Target, a RES domain-containing protein from Bacteroidota: MVYRLVNAPYREDISGFGAFLFGGRWNSKGVYALYTFEHISLAALEIVVNFDRGLYSLRMNYYLLTIEVPESPGVQVQPAILKDKWVEDMEYTQFMGDQFLLHRSHLMMRVPSAIIPEESDVLLNPQHPDFKKVKITASRPYGLDNRYLDSGL

Starting nanobody, numbered sequentially along the chain: QVQLQESGGGLVQAGSSLRLACAATGSTENILLMGWYRQAPGKQRGMVAIIGVNGGTGYADSVKGRFTISRDNAKNTVYLQMNSLKPEDTATYYCHALQGGTGGSPSAGNNYWGQGTQVTVSS

The site spans the target's P73–K83 stretch, a helical face from Y92 to H103, and the nearby H106. The binder's CDR1 and CDR2 lie mainly against the helix, CDR3 reaches target G74 and V75, and the framework meets target I81 and K83. All structures and substitution effects here are inferred from prediction, not measured.

The first variant makes G103S and A108L in CDR3, where G103 grazes target P73 and A108 has no stable contact. It is predicted to bind more tightly than the starting design, and becomes the parent sequence. S103 stays peripheral, while L108 rests against target G74, Q76 and R110 and forms a backbone hydrogen bond with Q76. That extra anchorage is the likelier cause, though neither substitution is isolated.

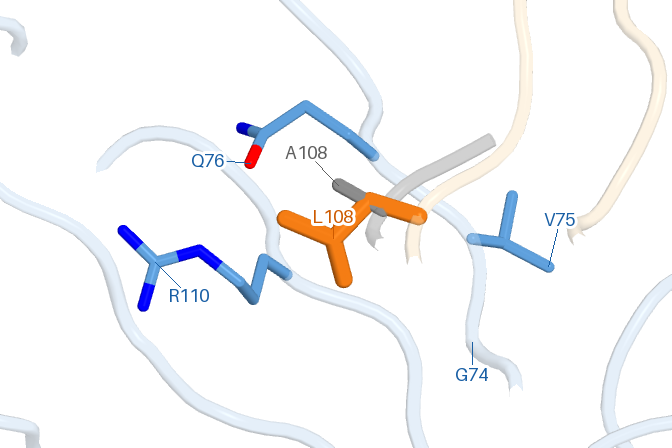
A108L beside target G74, V75, Q76 and R110, with the old side chain gray, the new one orange and target residues blue. Here and below, any dashes link polar atoms that lie close in one sampled model; the text goes by what most predictions agree on, which may be fewer bonds.

L33R replaces a CDR1 leucine lying on target F95 and M96, and T57P a CDR2 threonine at the edge of F95. The computed outcome is strongly negative for binding. No reliable pose emerges; a charge on this hydrophobic patch could be costly, as could proline's backbone constraint.

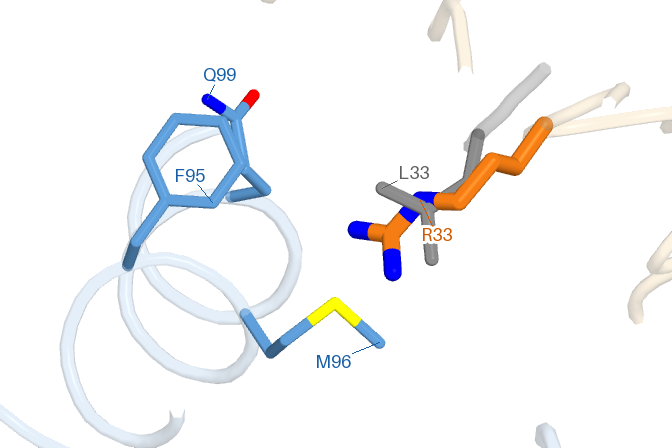
L33R with target F95, M96 and Q99.

L108N and G109Y change the leucine against target G74, Q76 and R110 and a glycine that skims G74. As modeled, they severely impair binding. N108 only brushes target Q76 and Q78, Y109 finds no lasting partner, and backbone bonds to target G74 and Q76 disappear, along with one from binder N54 to Q99. CDR3 seems to lose its anchorage.

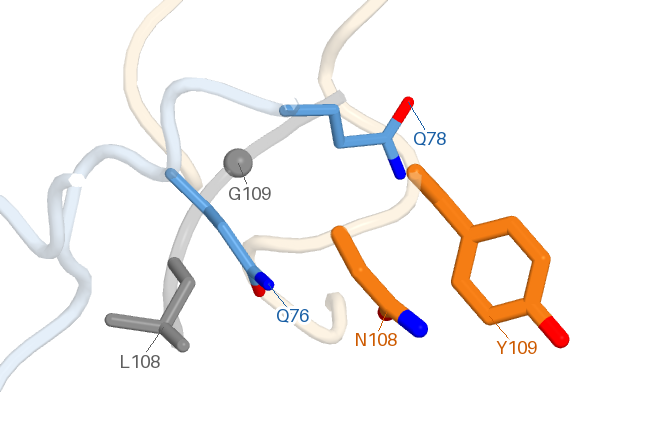
L108N and G109Y near target Q76 and Q78, with the old binder laid onto the new pose.

In CDR2, I50L alters a contact with target Y92 and F95, and V53A one with target H103. This variant is expected to bind far less tightly than the parent sequence. L50 keeps only F95, and although A53 still meets H103, binder N54 loses hydrogen bonds to target D98 and Q99. Either substitution might unsettle the loop.

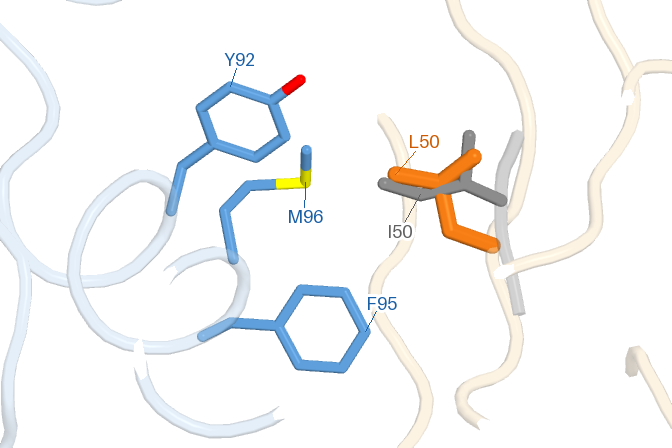
I50L with target Y92, F95 and M96.

S107D changes a CDR3 serine whose backbone bonds to that of target G74. The computed outcome is flat for binding, and the parent sequence stays. D107 keeps the bond, which needs no particular side chain.

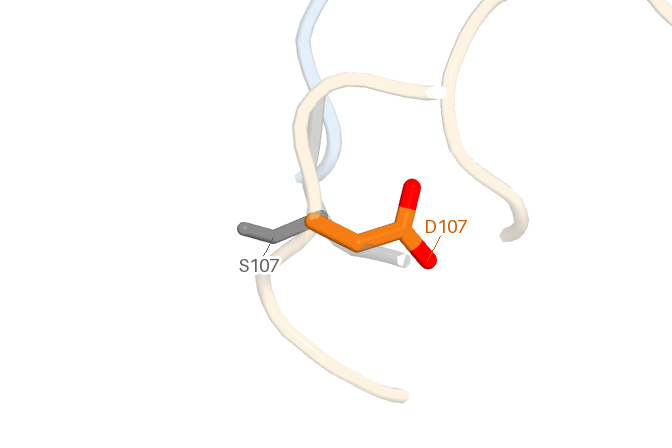
S107D, with no target residue near enough to draw.

H96Y swaps the CDR3 ring that leans on target I81. As modeled, it appears to leave binding unaffected, and it is not kept. Y96 covers I81 too, suggesting either ring serves, although binder L33 slips off target F95.

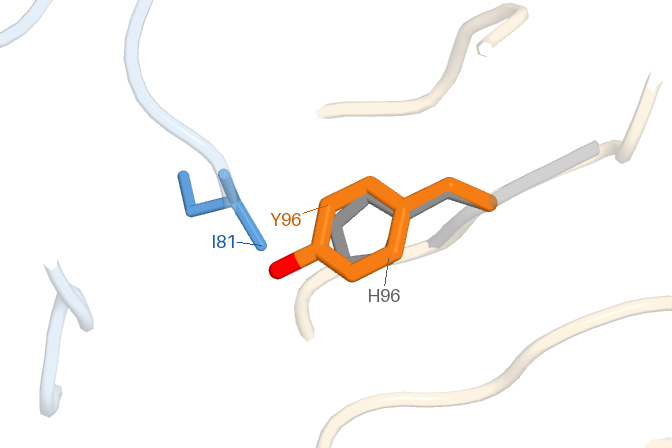
H96Y beside target I81.

T57P returns with S103L, at binder positions that skim target F95 and P73 respectively. The pair is predicted to bind less tightly than the parent sequence. Both new residues remain marginal. Binder L33 and I50 gain contact with target Q99 and M96, but N54 loses hydrogen bonds to D98 and Q99, which may outweigh that. Since P57 permits a pose here, L33R looks the likelier cause of the earlier collapse.

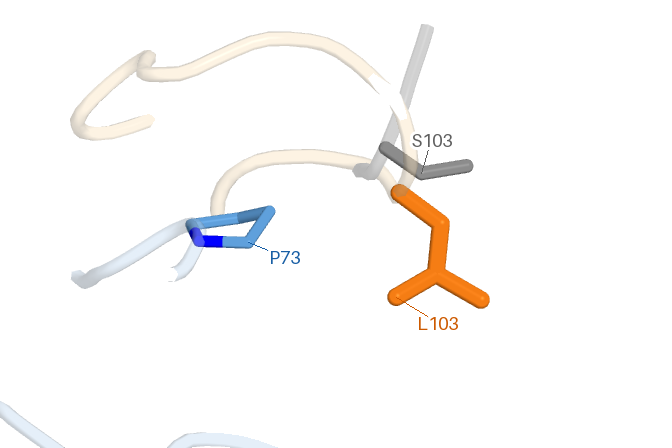
S103L beside target P73.

S103L, again next to target P73, now accompanies G55N, at a CDR2 glycine bordering target Q99. The computed outcome is negative for binding. L103 settles on P73 and binder L33 and W113 gain contacts, but N55 has no steady partner and the same N54 bonds vanish. The shared S103L is suspect, though the contacts do not explain how it would disturb CDR2.

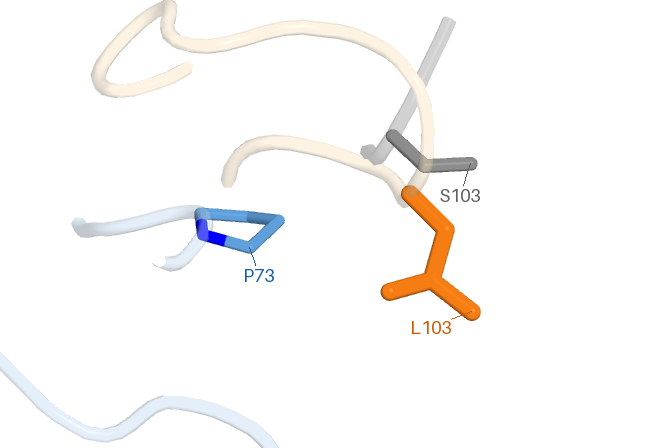
S103L next to target P73.

G52E replaces a CDR2 glycine close to target F95 and Q99, and G101N a CDR3 glycine whose backbone bonds to target G74 and H106. The model predicts greatly impaired binding. It offers no trustworthy pose, perhaps because one or both positions lack room for a side chain.

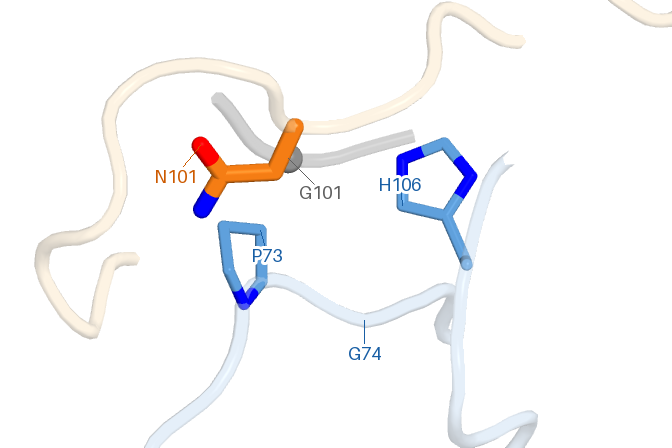
G101N near target P73, G74 and H106, with the variant laid onto the earlier design's pose.

G100Y changes a CDR3 glycine in light contact with target G74, V75 and H106. Taken alone, it is expected to tighten binding, and it joins the parent sequence. The tyrosine lies against all three and target F100, apparently filling vacant space with a broad ring. Binder L32 shifts from target V75 and H103 to Q99 and F100, and L33 loses F95.

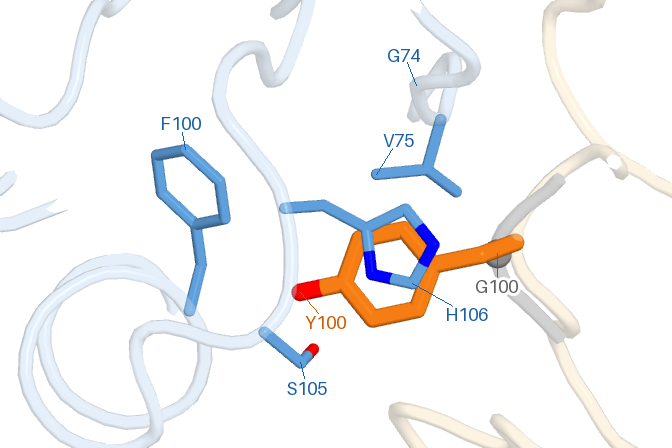
G100Y among target G74, V75, F100, S105 and H106.

L33F is paired with I50L; L33 now touches only target M96, while I50 meets Y92, F95 and M96. The computed outcome is positive for binding, and both carry forward. F33 spans F95, M96 and Q99, L50 retains F95 and M96, and the backbones of binder V53 and G56 gain bonds to Q99. Fuller coverage of the helix probably helps. Leucine is tolerable at 50 in this setting, casting suspicion on V53A in the earlier pairing.

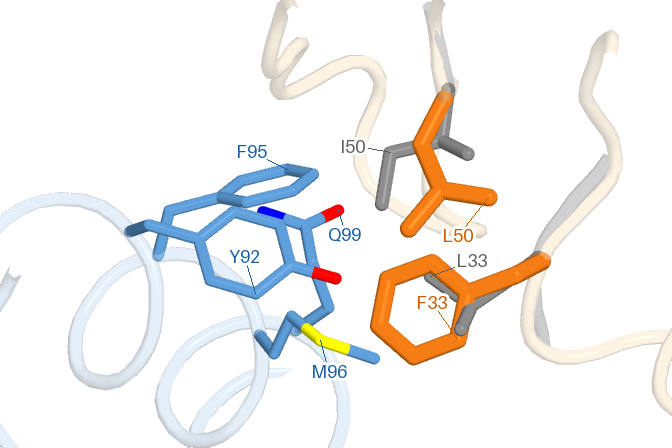
I50L and L33F with target Y92, F95, M96 and Q99.

N30K and F33A change CDR1 residues resting on target H106 and on F95, M96 and Q99 respectively. As modeled, they sharply impair binding. No dependable pose remains. Removing the ring plausibly hollows out the interface, although the lysine may contribute.

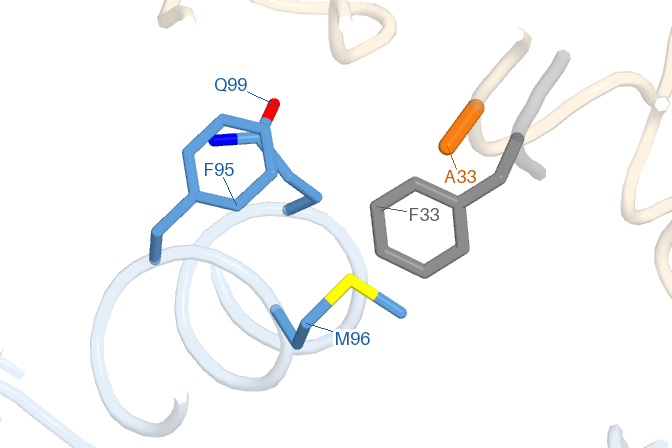
F33A with target F95, M96 and Q99.

G55K adds a long side chain to the CDR2 glycine bordering target Q99. It is predicted to bind about as tightly as the parent sequence, which stands. The K55 backbone bonds to Q99 while binder V53 and N54 each lose a bond to it, seemingly an even trade.

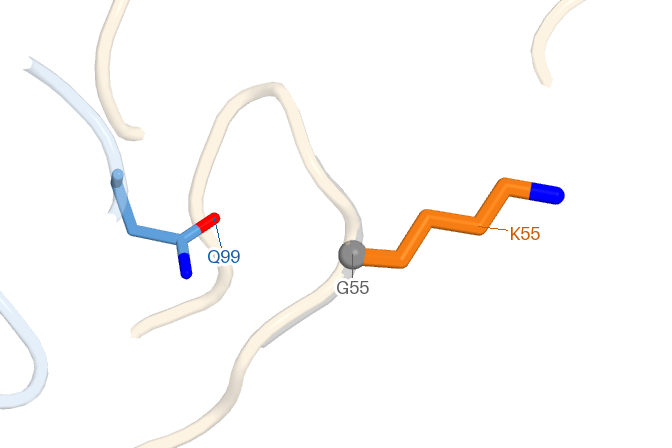
G55K beside target Q99.

In CDR2, G52Y replaces the glycine near target F95 and Q99, and Y59D a tyrosine whose backbone bonds to target K83. The computed outcome is strongly negative for binding. Again no pose is credible. Both variants that enlarge G52 behave this way, consistent with crowding against the helix, but each carries another substitution.

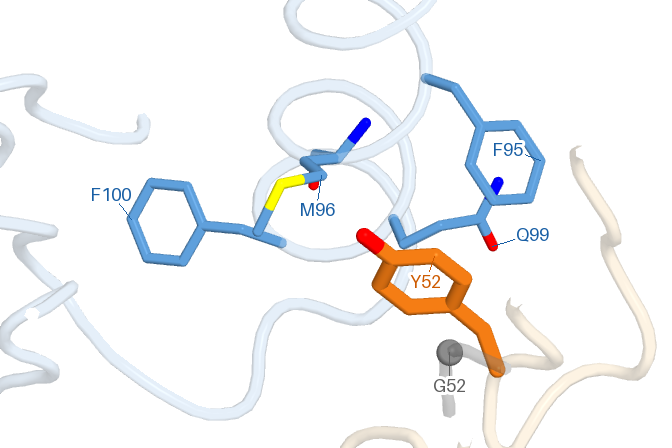
G52Y with target F95, M96, Q99 and F100.

F33Y adds a hydroxyl to the ring on target F95, M96 and Q99, while G101L replaces the glycine bonded to target G74. The modeled pair appears to impair binding severely. With no reliable pose, the cause is uncertain: the hydroxyl may be buried without a partner, or position 101 may need glycine, as the G101N variant also hints.

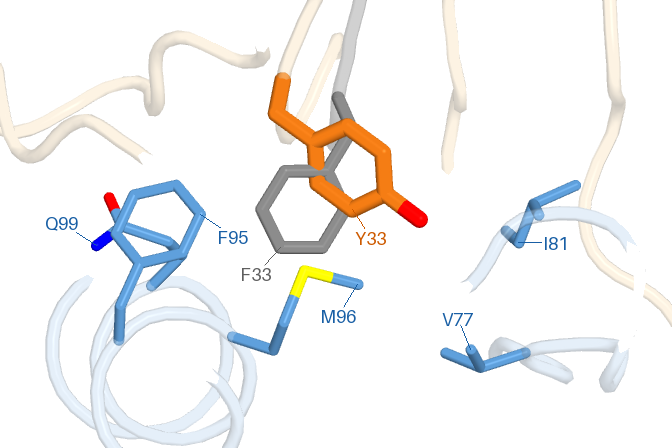
F33Y with target V77, I81, F95, M96 and Q99.

L108Y changes the leucine that touches target R110 and bonds to the Q76 backbone, and N111Q a CDR3 residue on the fringe of target Q78 and I81. The variant is expected to bind about as tightly as the parent sequence, and is not adopted. Y108 keeps both contacts and also lies against Q76, Q111 stays peripheral, and binder S107 loses its bond to target G74. Either bulky side chain seems adequate at 108.

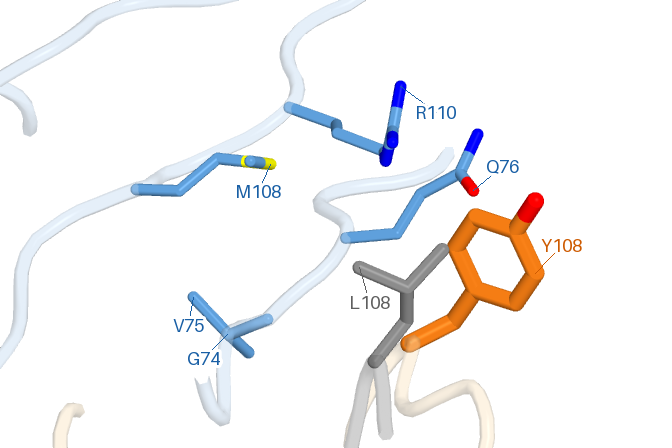
L108Y with target G74, V75, Q76, M108 and R110.

The best design carries L33F, I50L, G100Y, G103S and A108L. It has a confidently modeled interface and is predicted to bind far better than the start: QVQLQESGGGLVQAGSSLRLACAATGSTENILFMGWYRQAPGKQRGMVALIGVNGGTGYADSVKGRFTISRDNAKNTVYLQMNSLKPEDTATYYCHALQYGTSGSPSLGNNYWGQGTQVTVSS

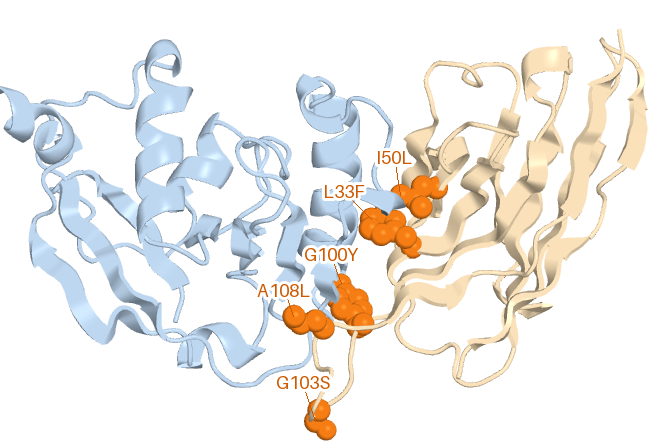
The whole final complex, target pale blue and binder pale orange, with side chains that differ from the start as orange spheres.

The predictions favor a binder that covers target F95 and M96 with nonpolar side chains, phenylalanine at 33 alongside leucine at 50, and places tyrosine at 100 against target V75, F100 and H106. Binder position 108 suits a bulky leucine or tyrosine beside target R110, with CDR3 backbone bonds to target G74 and Q76. CDR2 should preserve its hydrogen bonds to target Q99, especially through N54. Framework Y37 on target I81 and the D61 salt bridge to target K83 persist, but their importance is untested.

Binder positions 55, 96 and 107 tolerate lysine, tyrosine and aspartate respectively, without predicted gain. The predictions argue against replacing the binder's G52 or G101, putting arginine, alanine or tyrosine at 33, shrinking V53, or using leucine at 103 or asparagine at 108. Each of those cautions rests on paired substitutions, so the individual blame remains an inference.